Researcher: How does a nanobody grip a surface where charged side chains, which prefer water, sit among leucines and phenylalanines? That is the problem at this site of helices and loops on the ribonuclease P protein component from Candidatus Uhrbacteria.

The target sequence is: MLSAENRLRKKKDFEILFAKGKNVFDTLYGVRFRKNMLPVSRFAFVVGTKVSKSAVVRNRIRRRLREIIRHRIFSLESGYDVAFIARVEAKNASFHVLEERMDALLKKTPFLKKDV

The starting nanobody is: QVQLQESGGGLVQAGGSLRLSCAASGRTSSLSTMGWFRQAPGKEREFVAAIRLSSGSTKYVDSVKGRFTISRDNSKNTVYLEMNSLKPEDTAVYYCGAMYGGTGVVVNEERYPYWGQGTQVTVSS

Computed backbone of the complex, before any changes:
């Protein structure tokens, strides 16, 4: 489970993120992100009805994306609000493909820690 | 989760060799880096060697360069540490660490969320 301090939950914070955040895209995802004034990063996982009309399916996709990020938390910078947005193409992807494309997406963001 | 099992430690005379193994199980398919760290009695744990599983790129602490070799067998989800020309100062508990993500070979132990139980290496003079 992603710890509570790493969850982006408040409607106001979402609205600011979507109004003022930057975007990066991959085949399976979009990501919206913005610096915050906190010692931690906060994450949200958005799966819309365009991906699936089934709430059960949407919740499963959210849960899988949350797990993928939880495993990587030590490789992510603090101080960002981040929303990962599933695209239609994510609906039928295997867990391995979801991980692979997430790693590719993260490499295009400023909140993945740089290694030499 | 990921579970790590070290093996291959033991007692060896100075100048000798040992091969450590670390087998990963569980959610292994997207592991990015695996590494070896060691802790001598009364000292902080220190980096020894690490390997980026996708590329095979490696890093070593200076004190083991030319003596230790890290390698991988991705089909077995296993990394190895071949230790040659062992010295008494190599005596320590050796820990295997594993992680996801990052952009290269990660040497900082705080980046590793998963650890094995450790295996003792003792080098007698």

Modeller: Every structure and binding outcome here is computed rather than measured. Numbering runs sequentially along each chain, without an antibody scheme. Each candidate is made from, and compared with, the best design so far, the incumbent.

Researcher: The first candidate changes binder Ser30 to Gln in CDR1 and Tyr100 to Leu in CDR3. The serine hydrogen-bonds to target Glu99, and the tyrosine rests against target His71 and Arg72. What happens?

Modeller: Predicted affinity decreases sharply. No reliable pose emerges, and the blame cannot be divided between the substitutions.

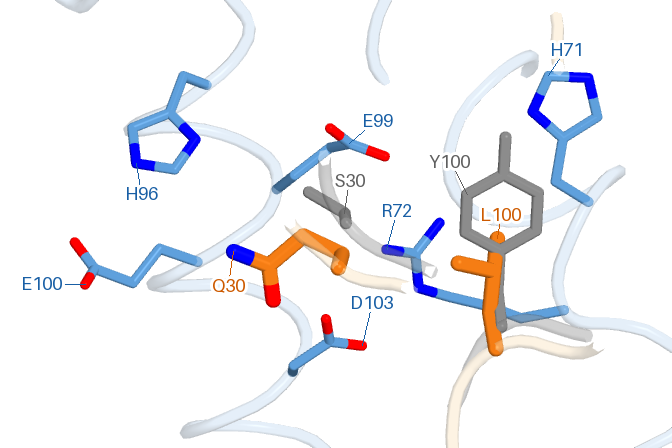
Binder Tyr100 to Leu and Ser30 to Gln near target His71, Arg72 and Glu99, with old side chains gray, new ones orange and target residues blue. Only one of the repeated predictions is pictured each time, with dashes for its possible hydrogen bonds; the text counts only contacts that most of the models share.

Researcher: What about Lys59 to His in CDR2 with Gly102 to Lys in CDR3? Lys59 hydrogen-bonds to the backbone of target Val116, while Gly102 grazes target Ser75, Leu112 and Asp115.

Modeller: This candidate is far less likely to bind, by the model, and has no dependable pose. A long lysine may not fit where glycine sits, or the Lys59 bond may matter.

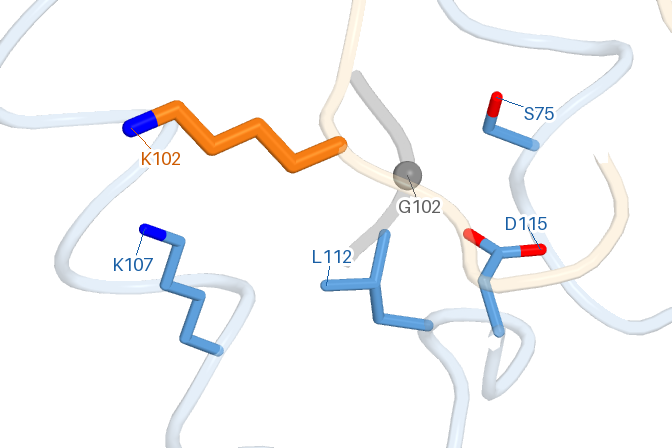
Gly102 to Lys, laid onto the earlier pose, near target Ser75, Leu112 and Asp115.

Researcher: Next come Gly101 to Leu and Glu110 to Lys, both in CDR3. The glycine brushes target Arg72, Ser75 and Asp103, and the glutamate just reaches target Phe74.

Modeller: The pair is superior by the score and becomes the incumbent. Leu101 nestles against target Arg72, Ser75, Asp103, Leu106 and Leu112, while Lys110 stays peripheral and binder Ser30 loses its packing with target Glu99. Filling a partly hydrophobic hollow probably helps, though the leucine is not tested alone.

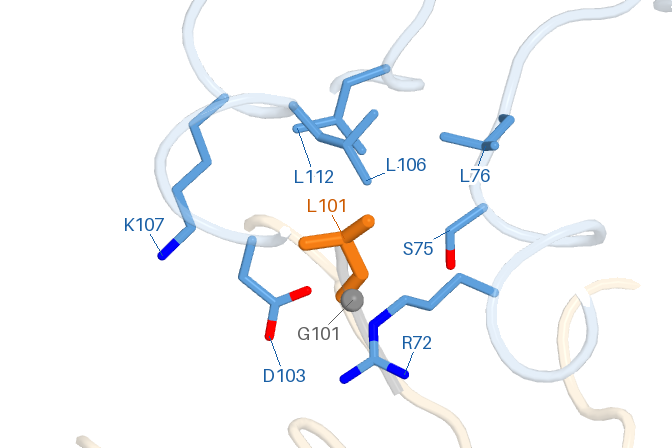
Gly101 to Leu among target Arg72, Ser75, Asp103, Leu106 and Leu112.

Researcher: And Ser32 to Asp in CDR1 with Gly102 to Ala? The serine has no lasting contact, and the glycine skims target Ser75 and Asp115.

Modeller: Predicted affinity increases, and both carry forward. Asp32 finds no steady partner, Ala102 only grazes target Lys107 and Asp115, and the backbone of binder Tyr100 loses a hydrogen bond to target Ser75. These contacts do not explain the gain.

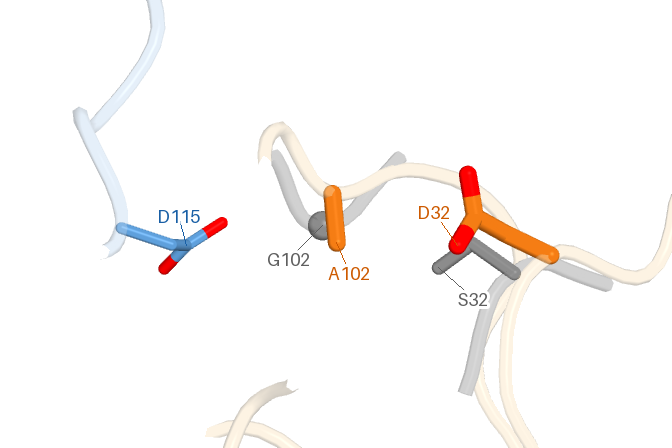
Gly102 to Ala and Ser32 to Asp, with target Asp115.

Researcher: How does Gly104 to His fare? This CDR3 glycine now lightly touches target Asp115.

Modeller: It is computed to be unfavorable. The histidine leans on target Val116, but neighboring binder Thr103 loses its hydrogen bond to the Asp115 backbone. The added bulk may disturb the loop.

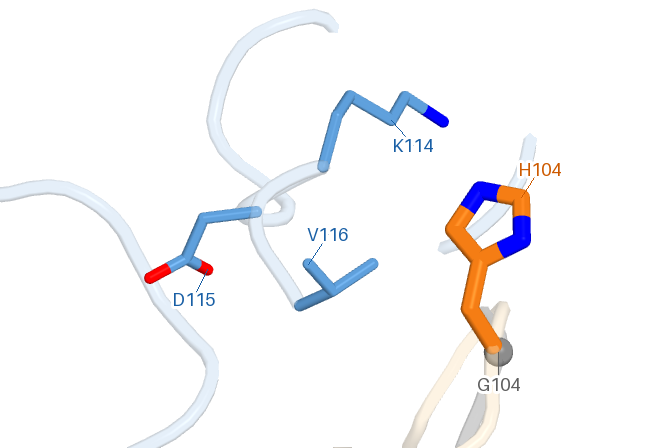
Gly104 to His beside target Lys114, Asp115 and Val116.

Researcher: Consider Leu101 to Asn with Tyr114 to Leu, also in CDR3. Leu101 occupies its hollow, its backbone bonded to target Ser75, and Tyr114 packs against and hydrogen-bonds to target His71.

Modeller: That is a far poorer predicted binder, with no trustworthy placement. A polar amide plausibly suits the target's leucines badly, but removing the tyrosine could also contribute.

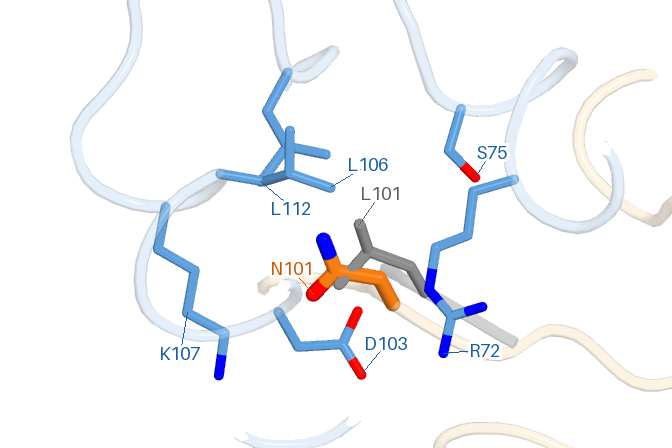
Leu101 to Asn near target Ser75, Leu106 and Leu112.

Researcher: What of Met99 to Leu and Val105 to Ile in CDR3? The old residues barely reach target Ser75 and Val116, respectively.

Modeller: The model makes this candidate more likely to bind, so it takes over. Leu99 has no stable contact and Ile105 only brushes Val116, leaving the reason unclear.

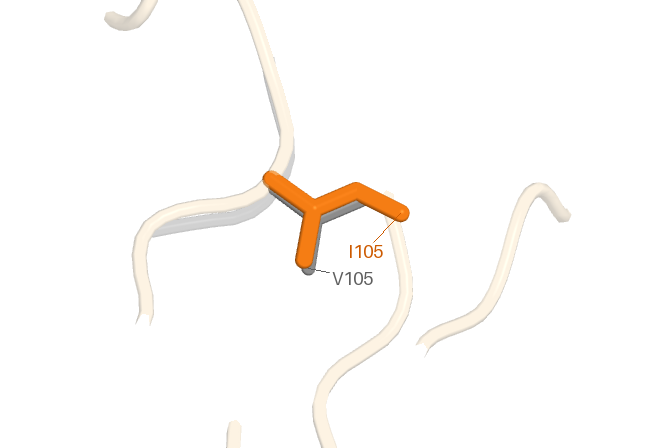
Val105 to Ile, with no target residue close enough to draw.

Researcher: Now Gly104 to Pro and Pro113 to Met in CDR3. In this incumbent, the glycine backbone hydrogen-bonds to target Asp115, and the proline lies against target Phe74.

Modeller: By the score, it is far inferior. Pro104 only skims target Lys113 through Asp115, and Met113 makes no steady contact. Binder Thr103 loses its packing with target Leu112 and a backbone bond to Asp115, though contacts appear elsewhere. Proline lacks an amide hydrogen and restricts the backbone, which may disrupt this stretch; losing the Phe74 contact may hurt too.

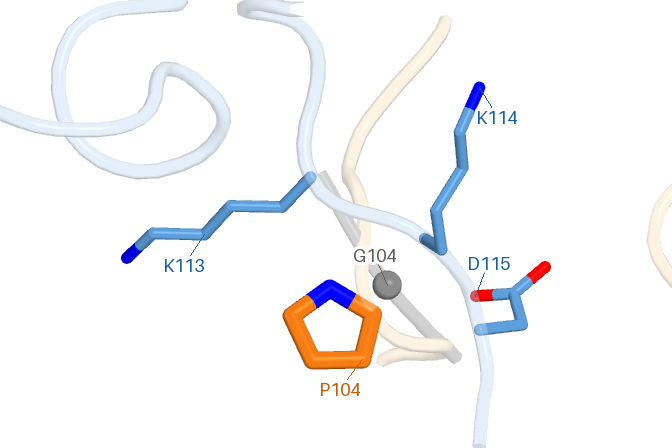
Gly104 to Pro near target Lys113, Lys114 and Asp115, with the old binder laid onto the new pose.

Researcher: Take Arg27 to Leu alone. This CDR1 arginine rests on target Phe95.

Modeller: The substitution is computed to be favorable and is kept. Leucine still meets Phe95, probably covering the ring without the cost of partly burying a charge. Binder Gln1 gains a hydrogen bond to target Arg70, while binder Tyr114 loses its bond to target His71.

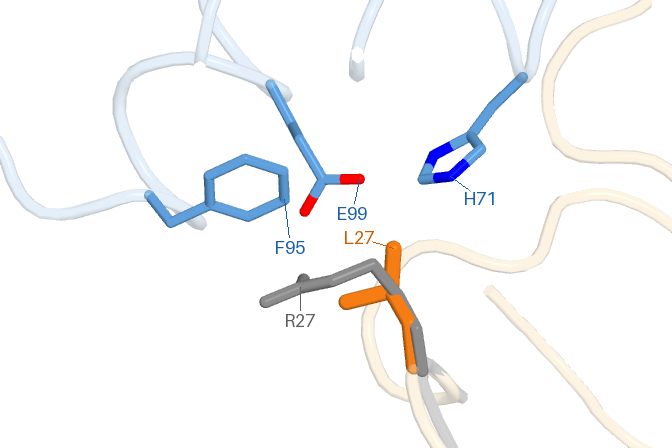
Arg27 to Leu near target His71, Phe95 and Glu99.

Researcher: What follows from Leu101 to Gly and Ala102 to Gly? The leucine contacts target Arg72, Asp103, Leu106 and Leu112, and the alanine grazes target Asp115.

Modeller: A large decrease in predicted affinity. Both glycines touch the target only faintly, and new backbone hydrogen bonds elsewhere do not compensate. An emptied hollow and a floppier loop are both plausible causes.

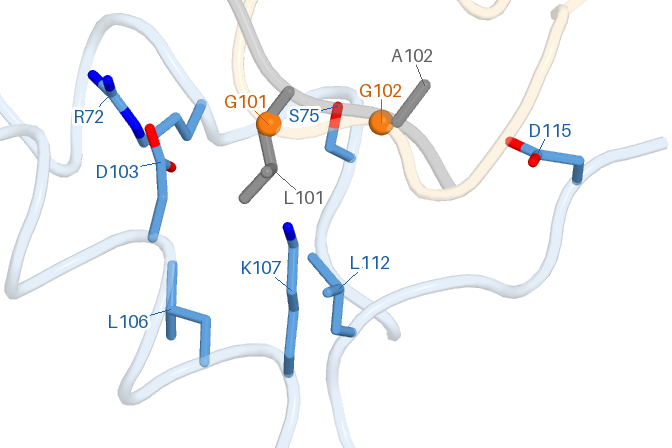
Leu101 to Gly and Ala102 to Gly near target Leu106, Leu112 and Asp115.

Researcher: And Ser29 to Arg in CDR1 with Leu101 to Ile? The serine brushes target His96, and the leucine sits in its hollow.

Modeller: This is a poorer predicted binder. Ile101 keeps the leucine's contacts and adds target Lys107. Arg29 forms a salt bridge with target Asp103 but approaches the like-charged target Arg72. CDR1 appears to shift: binder Thr28 gains contacts, while Leu27 leaves target Phe95 and Ser30 loses its bond to target Glu99. That trade may be costly.

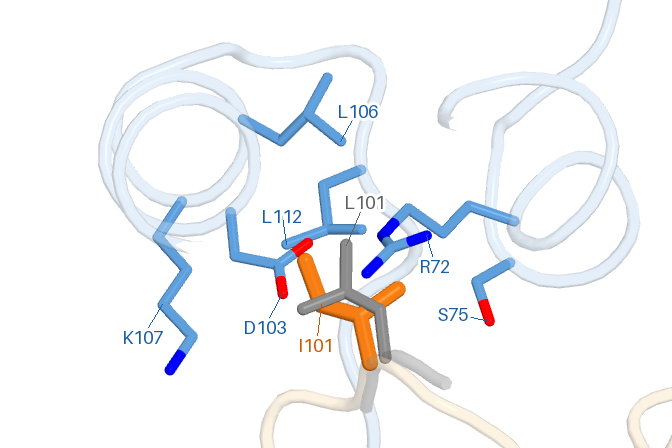
Leu101 to Ile among target Arg72, Asp103, Leu106 and Lys107.

Researcher: How about Arg111 to Tyr in CDR3? The arginine forms a salt bridge with target Asp115, hydrogen-bonds to the backbone of target Phe74 and lies against target Lys113, another positive residue.

Modeller: It is computed to be strongly unfavorable. Tyrosine retains only the packing with Lys113. The salt bridge and hydrogen bond seem to be worth more than relief from charge repulsion.

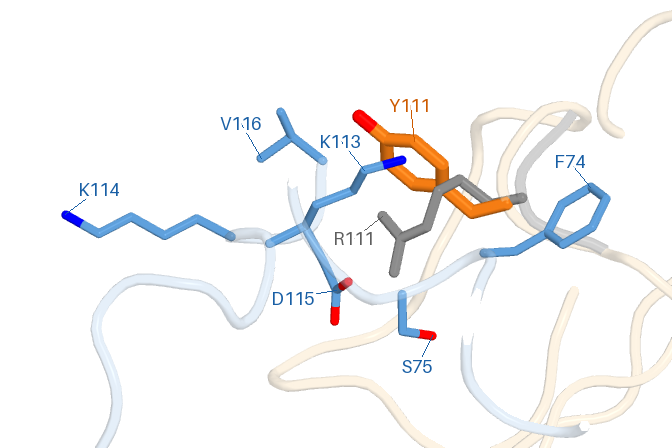
Arg111 to Tyr beside target Phe74, Lys113 and Asp115.

Researcher: Next are Leu27 to Arg and Pro113 to Ala, where the old residues cover target Phe95 and Phe74, respectively.

Modeller: The candidate is less likely to bind, by the model. Both ring contacts persist, and Arg27 adds a salt bridge to target Glu99, so the contacts offer no clear explanation.

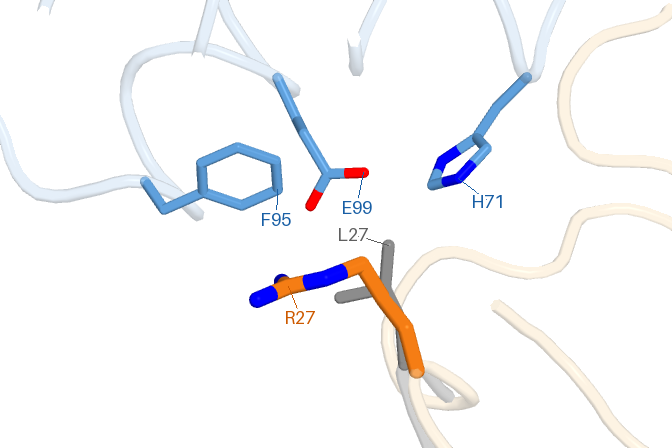
Leu27 to Arg near target Phe95 and Glu99.

Researcher: What about Lys110 to Trp with Tyr114 to Thr? The lysine just reaches target Phe74, and the tyrosine now skims target Arg70 and His71.

Modeller: The pair is inferior by the score. Tryptophan still only grazes Phe74, and threonine has no lasting contact. The loss may lie in loop support, which these contacts cannot establish.

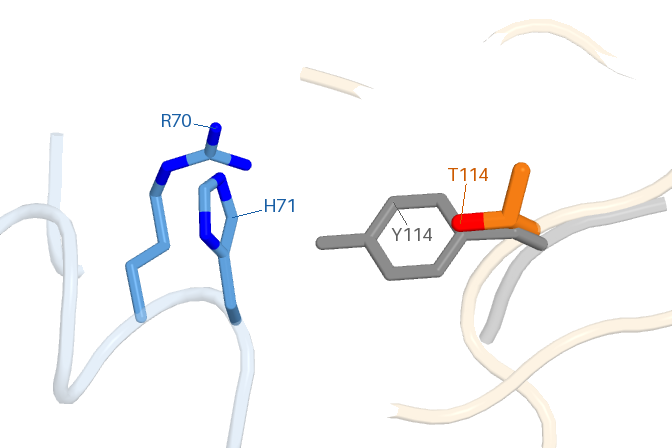
Tyr114 to Thr near target Arg70 and His71.

Researcher: And Pro113 to Ala by itself, at the contact with target Phe74?

Modeller: Predicted affinity decreases. Alanine still meets the ring, so proline may contribute rigidity or a closer fit. This substitution could also account for the loss when paired with Leu27 to Arg.

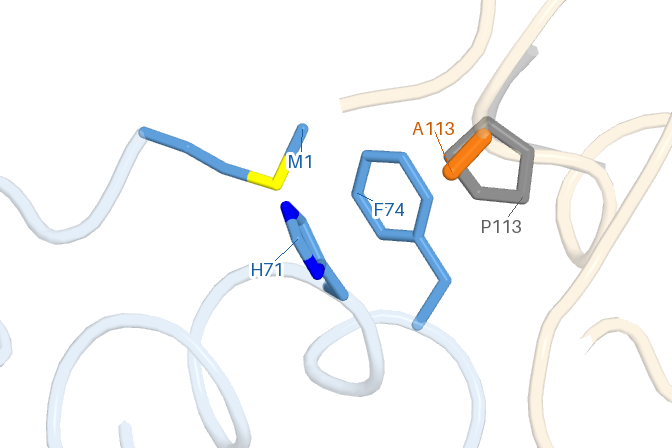
Pro113 to Ala beside target His71 and Phe74.

Researcher: What does Leu101 to Ile do alone, where leucine meets target Arg72, Asp103, Leu106 and Leu112?

Modeller: Predicted affinity is about unchanged, and the incumbent stays. Isoleucine preserves those contacts and the backbone bond to target Ser75, adding target Lys107. This points to Ser29 to Arg as the liability in the earlier pair.

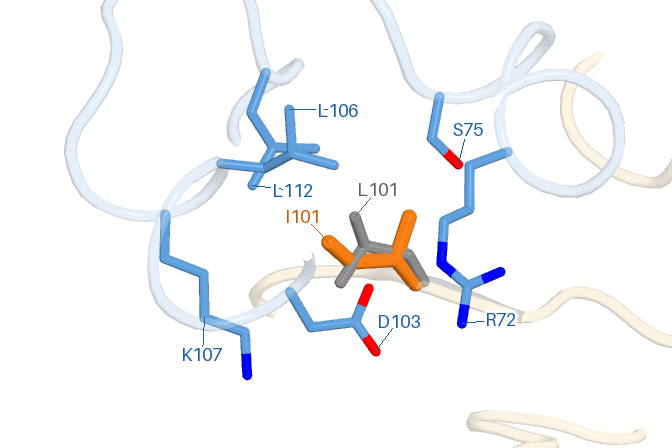
Leu101 to Ile among target Ser75, Leu106, Lys107 and Leu112.

Researcher: Then Leu101 to Phe with Tyr112 to Gln in CDR3? The leucine fills the same hollow, and the tyrosine lightly touches target Phe74.

Modeller: By the model, it is much less likely to bind, and its pose is uncertain. The phenyl ring may be too large, although the tyrosine could be needed to support the loop.

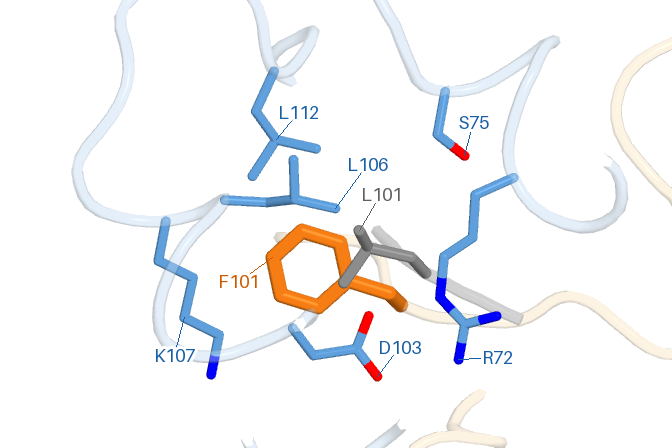
Leu101 to Phe near target Arg72, Leu106 and Leu112.

Researcher: Which design is best overall?

Modeller: The incumbent established by Arg27 to Leu, which also carries Ser32 to Asp, Met99 to Leu, Gly101 to Leu, Gly102 to Ala, Val105 to Ile and Glu110 to Lys. It is a far better predicted binder than the start, with a confidently modelled interface.

Its sequence is: QVQLQESGGGLVQAGGSLRLSCAASGLTSSLDTMGWFRQAPGKEREFVAAIRLSSGSTKYVDSVKGRFTISRDNSKNTVYLEMNSLKPEDTAVYYCGALYLATGIVVNEKRYPYWGQGTQVTVSS

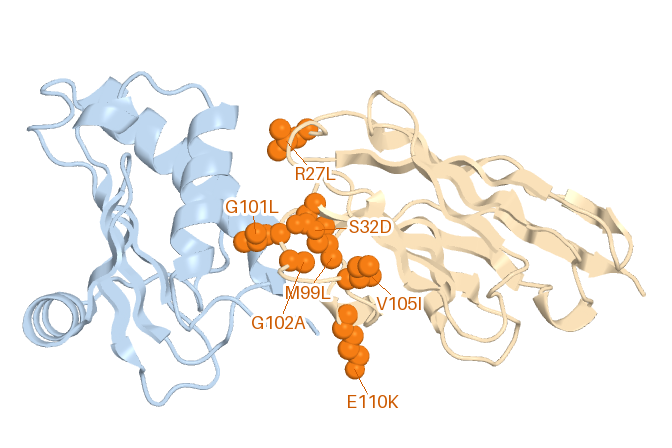
The final complex, with the target pale blue, the binder pale orange and side chains that differ from the start as orange spheres.

Researcher: So what does this target want from a binder?

Modeller: The predictions favor an interface carried mainly by CDR3: leucine or isoleucine at 101 against target Leu106 and Leu112, arginine at 111 pairing with target Asp115, and proline at 113 on target Phe74. In CDR1, they prefer leucine to arginine at 27, over target Phe95. Binder Tyr100 adds packing, and Ser30 and Thr103 hydrogen-bond to target acids, though none of these is tested alone.

They also favor keeping glycine at binder position 104, and argue against arginine at 29. Glycine, asparagine or phenylalanine at 101, lysine at 102, and replacements for Tyr112 or Tyr114 all look risky, although that evidence comes only from paired substitutions.